# Shaping a minibinder for an AIG2-like domain

The target is a gamma-glutamylcyclotransferase AIG2-like domain-containing protein from a Planctomycetota bacterium.

Target sequence: MFIIGSKITRSMRSEEKSSRETPANSPERVFVYGTLRAGGRYRPQVEHLVQSGRSGTIRACMYHFAPAGSRGEYPFIVPGDSLVHGEVLAFTDWPQALAILDRIEGHPVFYTRQVVRVRYAAGGEAEAQCYFIRPEAEQRGLEIESGDWLLESEIEETE

Starting binder, 65 residues: QYTKEELEELIAMTEEFKEEARQYLEAAEAGEDYDPDDEEVELYRRHFEMAEFMLPVYKRKLAAQ

The two are predicted to dock like this:
Amino acid sequence: MFIIGSKITRSMRSEEKSSRETPANSPERVFVYGTLRAGGRYRPQVEHLVQSGRSGTIRACMYHFAPAGSRGEYPFIVPGDSLVHGEVLAFTDWPQALAILDRIEGHPVFYTRQVVRVRYAAGGEAEAQCYFIRPEAEQRGLEIESGDWLLESEIEETE
Amino acid sequence: QYTKEELEELIAMTEEFKEEARQYLEAAEAGEDYDPDDEEVELYRRHFEMAEFMLPVYKRKLAAQ
């Protein structure tokens, strides 16, 4: 009785630990929130590899990349508790898609990739990789309080 | 937050990134059908400007080691 319980417990722990390794770039999905969203300026460069896109949100804060108080032509995000709108992209060829995305975002020099939890608009959740600007590179223009770059980028100051 | 080796690697990658952008922009501007609003031209221009911004940042951090 004593031998069975103790031996089984140690064996299970040992096997679990030895079989576990944190894989690099684990989720082969990317949450895009700016120019890579459907209809975004740079989306055509990767469109041929996109298998699916699903709308969703993450917790982060979005800003114009611009001098303080200004609007810019593209956004960035930083960690935070606001709501950022985007889509999760899955790809037919992950290594090729990742290379294209890293080039567009200037990874690893300007942006890093981090795993985020995405809540889908239709329900459910998934982990995806997401580009966050390096703190040293940020230029915080106006905050985009809506967290929705496509909505923000359609607003033009004509007056 | 960065080691000396990480900063040296970042500087080298940023210099390569900047030179790639410079070469692309030079070739595009020399082309007969040059369009300064082309999305690829705009992307490389943005990358060149960001690289110019980031290089002194990384170099200052390295010098402070």

The target site combines aromatic residues (Y42, F65, Y74, F110, Y111), aliphatic ones (I104, V109, I133) and charged ones (R41, R103, E105, R134, E136). The binder meets it mainly with its second helix, helped by the first. All structures and binding effects here are predictions and may be mistaken.

Each step alters the running best. Positions always belong to the binder, and the residues they contact belong to the target.

## The edges of the site

We begin with Y to R at position 2, E to D at position 40 and E to I at position 42. The tyrosine hydrogen-bonds to target R134 and E136, while the glutamates form salt bridges with R103 and R41, respectively. The trio comes out far behind in the prediction. The binder shifts, position 2 loses its hold, and position 40 keeps R103 but drops a hydrogen bond to Q45. The isoleucine rests on Y42. Lost polar anchors may be responsible, but no substitution is isolated.

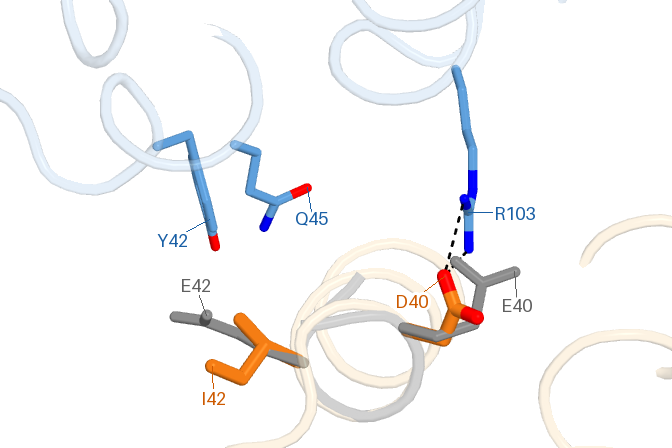
E to I at position 42 and E to D at position 40 near target Y42, Q45 and R103, with the old binder overlaid on the new pose (old side chains gray, new orange, target blue). In every panel, a dashed line is a polar contact in that particular model; the description keeps to bonds found in a majority of the models.

Next is E to R at position 39, where the glutamate lies against target R41 and Y42. The modelled interaction gets stronger, and this becomes the running best. The arginine keeps those contacts, reaches P44 and hydrogen-bonds to the backbone of R41. That added reach seems to outweigh having like charges close together.

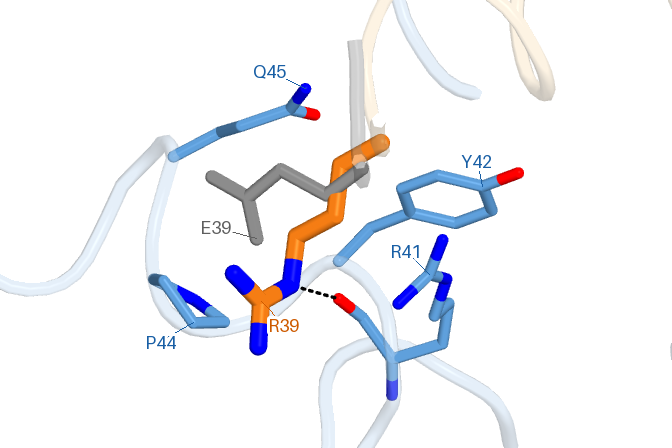
E to R at position 39, with target R41, Y42, P44 and Q45.

The following step combines E to D at position 6, R to F at position 46 and K to M at position 61. Position 6 has no lasting contact, the arginine leans on target Y74, and the lysine forms a salt bridge with E136. Together they are expected to reduce affinity sharply. Both replacements in the second helix still touch their partners, but the salt bridge disappears and the binder moves. Removing positive charges plausibly contributes.

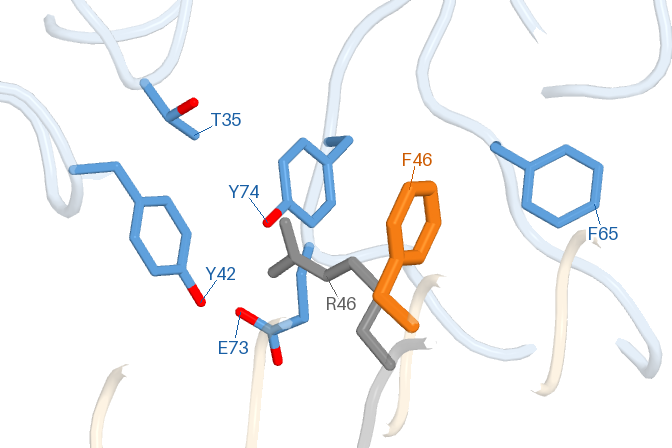
R to F at position 46, with target Y42, F65, E73 and Y74.

Now take L to K at position 43, V to R at position 57 and K to P at position 61. The leucine sits against target Y42 and I104; the other two contact E136. This design falls behind in the prediction. The new lysine keeps the packing and the arginine bonds to the E136 backbone, but salt bridges from position 61 to E136 and position 40 to R103 vanish. Proline may also disturb the helix.

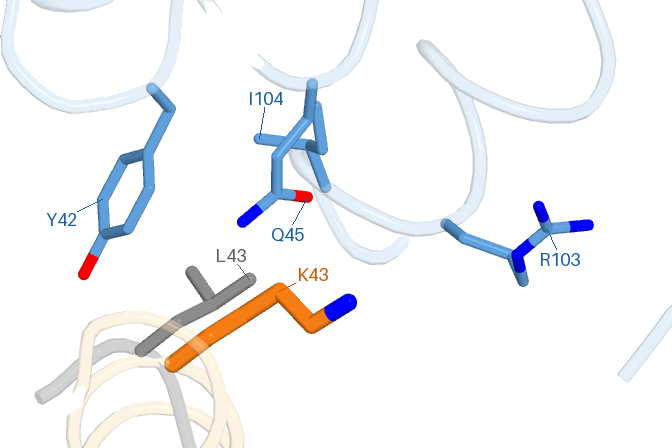
L to K at position 43, with target Y42, Q45, R103 and I104.

A to R at position 12 replaces a residue with no steady partner. The modelled interaction is essentially unchanged, and the running best stays. The arginine finds no partner either, suggesting that this position lies outside the interface.

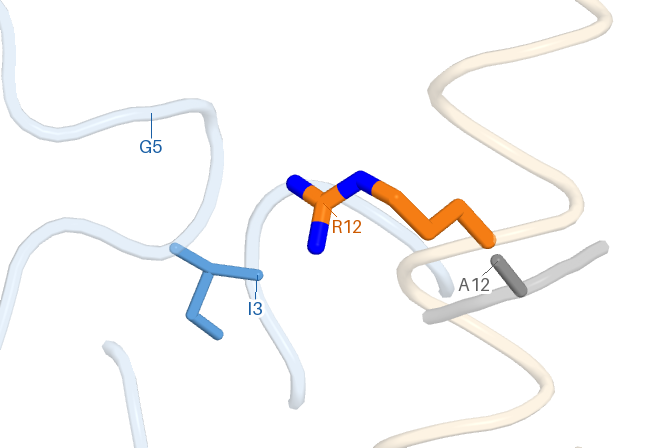
A to R at position 12, with target I3 and G5.

## Around target F110 and Y74

M to K at position 54 changes a side chain nestled against target F110, E136 and A137. The modelled interaction gets much weaker. Lysine touches only I133, the binder shifts, and positions 2 and 61 lose contacts with E136. A charge probably fits poorly on this largely nonpolar patch.

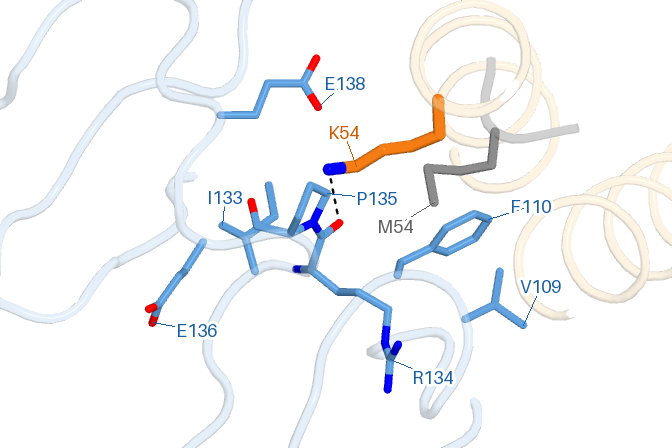
M to K at position 54, with target F110, I133, R134 and E136.

Consider T to M at position 14, E to K at position 16 and M to L at position 50. The threonine touches target V109, the glutamate has no steady contact, and the methionine lies on F65 and F110. The combination is expected to enhance affinity and is carried forward. In a shifted pose, position 14 also reaches F110 and position 50 adds Y111, while position 16 stays free. Fuller hydrophobic coverage is a likely explanation, though the credit cannot be divided.

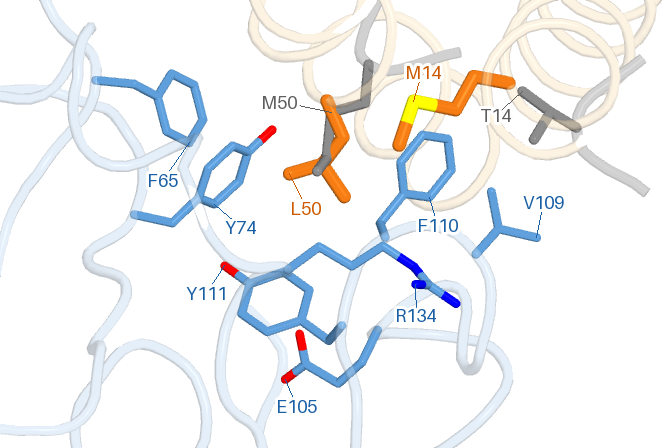
M to L at position 50 and T to M at position 14, with target F65, V109, F110 and Y111.

R to Q at position 46 alters a residue that now packs against target Y42, Y74 and I104, bonds to the I104 backbone and pairs with E105. The prediction puts glutamine behind. It retains only Y74, apparently lacking the length and charge for the rest.

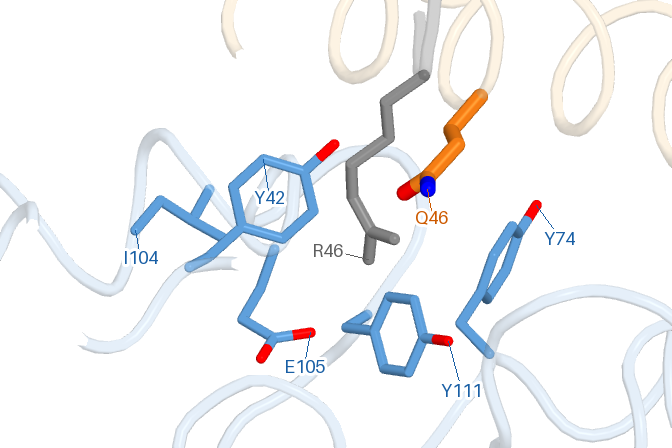
R to Q at position 46, with target Y42, Y74, I104 and E105.

Then come Y to N at position 2, F to H at position 17 and L to R at position 50. The tyrosine by now only grazes target R134 and P135, the phenylalanine covers V109 and F110, and the leucine contacts F65, F110 and Y111. A large drop in affinity is expected. The binder moves, and although asparagine bonds to E136 and arginine to the E105 backbone, position 17 loses V109 and position 50 loses F65 and Y111. New hydrogen bonds seem a poor exchange for hydrophobic packing here.

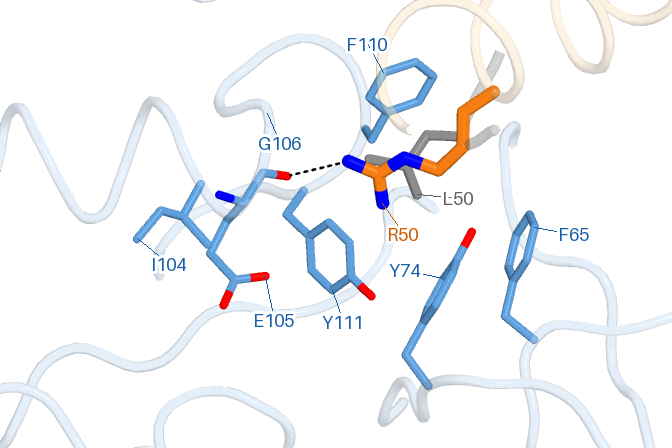
L to R at position 50, with target F65, Y74, E105, F110 and Y111.

With M to F at position 54, the outgoing methionine touches target F110, I133, R134 and A137. The modelled interaction weakens. Phenylalanine has the same partners, so the local contacts do not explain this. Perhaps a flexible chain fits better than a rigid ring.

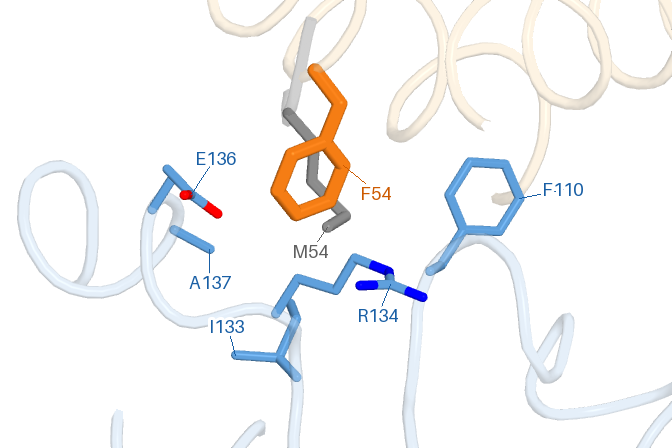
M to F at position 54, with target F110, I133, R134 and A137.

Another step makes Y to E at position 44, E to M at position 49 and E to F at position 52. The tyrosine brushes target R103, position 49 hydrogen-bonds to Y74, and position 52 bonds to R140 through its backbone. The prediction comes out about level, so none is kept. The R103 contact and Y74 bond go, while the backbone bond survives. These side chains may be peripheral, or gains elsewhere may offset the losses.

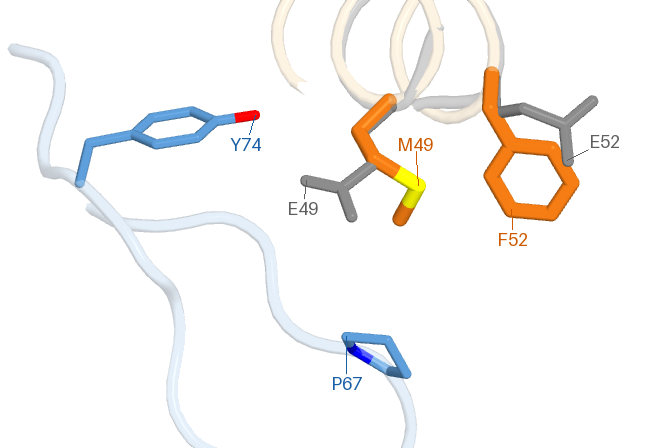
E to M at position 49 and E to F at position 52 near target P67 and Y74, with the old binder overlaid on the new pose.

We turn to L to D at position 10, M to L at position 14 and A to L at position 51. The original leucine rests on target R134, the methionine on V109 and F110, and the alanine on F110. The result lands far behind in the prediction. Aspartate bonds to T9 and S11 instead, and position 51 keeps F110, but positions 14 and 17 both lose it. Uncovering that ring may be the main cost.

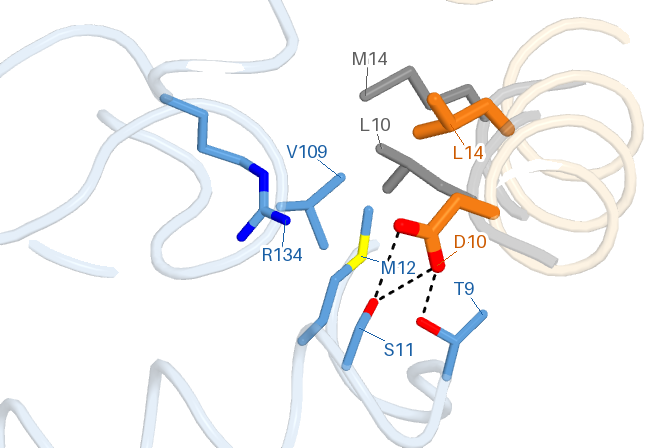
L to D at position 10 and M to L at position 14 near target T9, S11, V109 and R134, with the old binder overlaid on the new pose.

## From target Y42 to Y111

R to E at position 46 reverses the charge of the residue that contacts target Y42, Y74, I104 and E105. This is expected to reduce affinity greatly. Glutamate pairs with R41 and bonds to Y42, but abandons I104 and E105. Alongside the glutamine result, this suggests that a positive charge facing E105 matters.

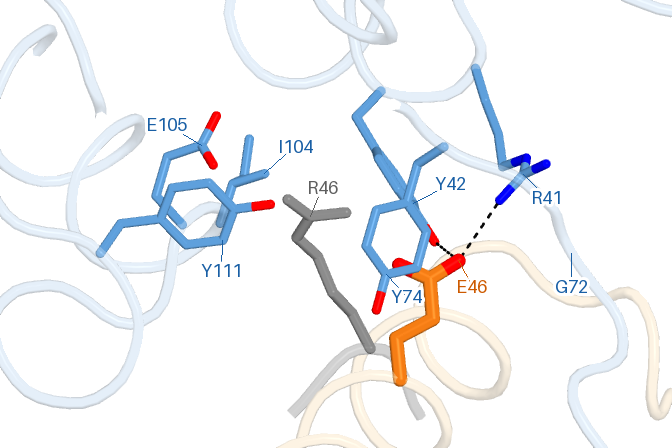
R to E at position 46, with target R41, Y42, Y74, I104 and E105.

L to R at position 43 replaces a leucine lying against target R103 and I104. The modelled interaction gets weaker. Arginine loses I104 and sits close to R103, where repulsion is likely. The earlier lysine design is consistent with a dislike of positive charge here.

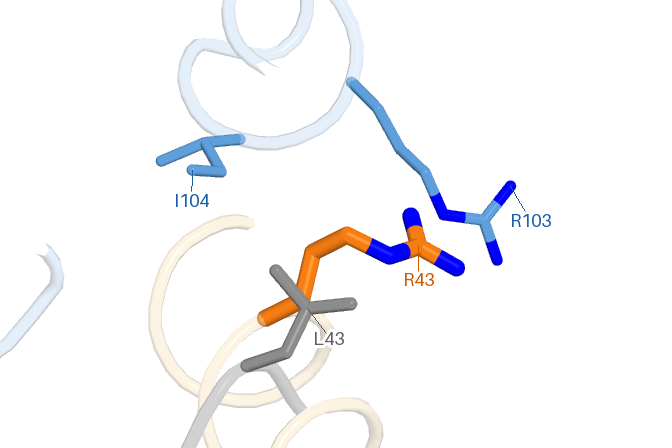
L to R at position 43, with target R103 and I104.

E to I at position 42 returns, this time alone. The glutamate's only contact is now a backbone hydrogen bond to target Y42. Isoleucine comes out ahead in the prediction and joins the running best. It keeps that bond and packs against R41 and Y42, probably supplying useful nonpolar surface, while binder D37 gains a salt bridge to R41. Its earlier showing, with companions and on a different background, was a poor guide to its effect here.

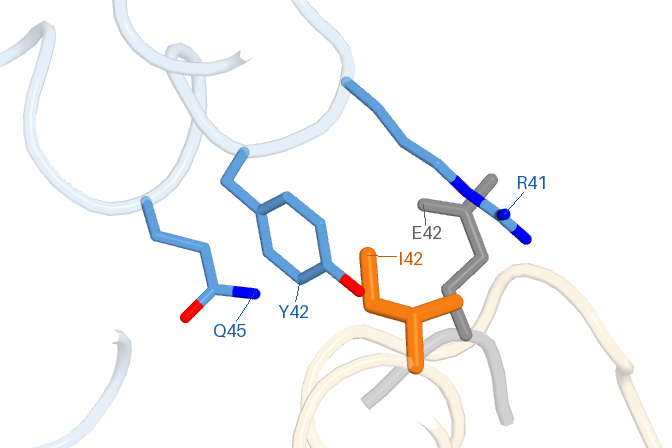
E to I at position 42, with target R41, Y42 and Q45.

Next come E to Q at position 20, L to F at position 50 and Y to F at position 58. Position 20 has no steady partner, the leucine contacts target Y74, F110 and Y111, and the tyrosine hydrogen-bonds to the backbone at R134 and P135. The modelled interaction weakens greatly. Position 50 adds F65 and E105, but position 58, without its hydroxyl, merely rests on R134. Crowding, lost hydrogen bonding or both could be responsible.

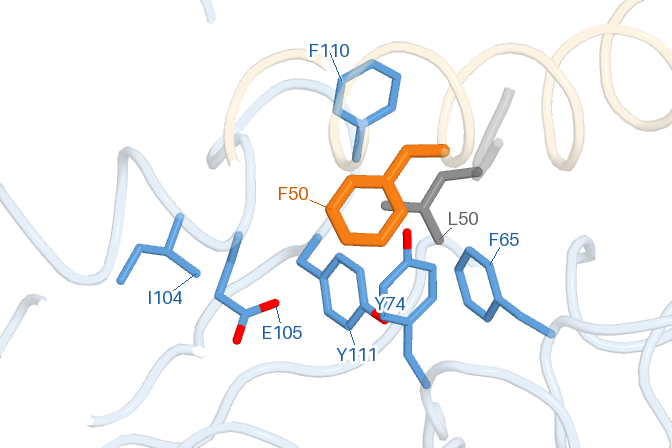
L to F at position 50, with target F65, Y74, E105, F110 and Y111.

Now try M to S at position 13, I to V at position 42 and L to M at position 43. These touch, respectively, target V109, R41 with Y42, and R103 with I104. The set is expected to reduce affinity. Serine keeps V109, but valine loses R41 and methionine loses I104, so thinner packing is a reasonable inference.

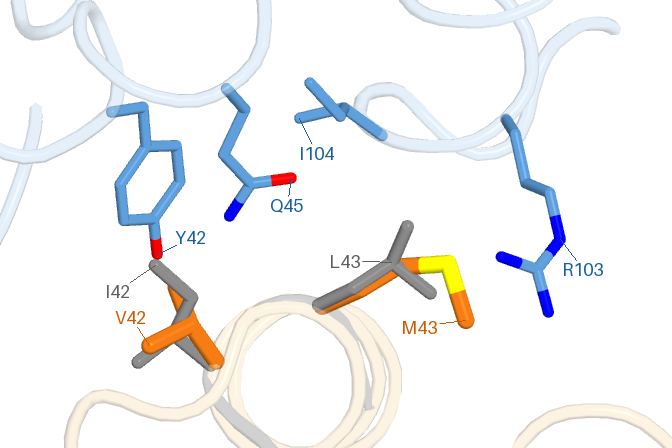
I to V at position 42 and L to M at position 43 near target Y42, R103 and I104, with the old binder overlaid on the new pose.

## What the target asks of a binder

The best design carries T to M at position 14, E to K at position 16, E to R at position 39, E to I at position 42 and M to L at position 50. It comes out far ahead of the start in the prediction, with a confidently modelled interface.

Final binder: QYTKEELEELIAMMEKFKEEARQYLEAAEAGEDYDPDDREVILYRRHFELAEFMLPVYKRKLAAQ

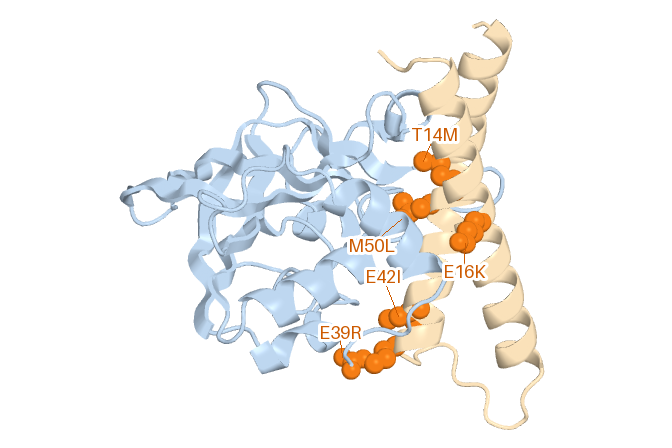
The whole final complex, with the target pale blue, the binder pale orange and side chains that differ from the start as orange spheres.

The predictions favor hydrophobic coverage of target F110 and its neighbors, supplied by binder M14, F17, L50 and M54, with binder F53 against target F65 and F76. Near target Y42 and I104, they favor isoleucine at position 42, leucine at 43 and arginines at 39 and 46. Binder E40, Y58 and K61 provide polar anchors that appear worth keeping, though they were only changed in groups.

The predictions argue against lysine or phenylalanine at position 54, positive charge at 43 and removing the positive charge at 46. With less certainty, they also disfavor arginine or phenylalanine at 50 and polar replacements along the first helix's contact face.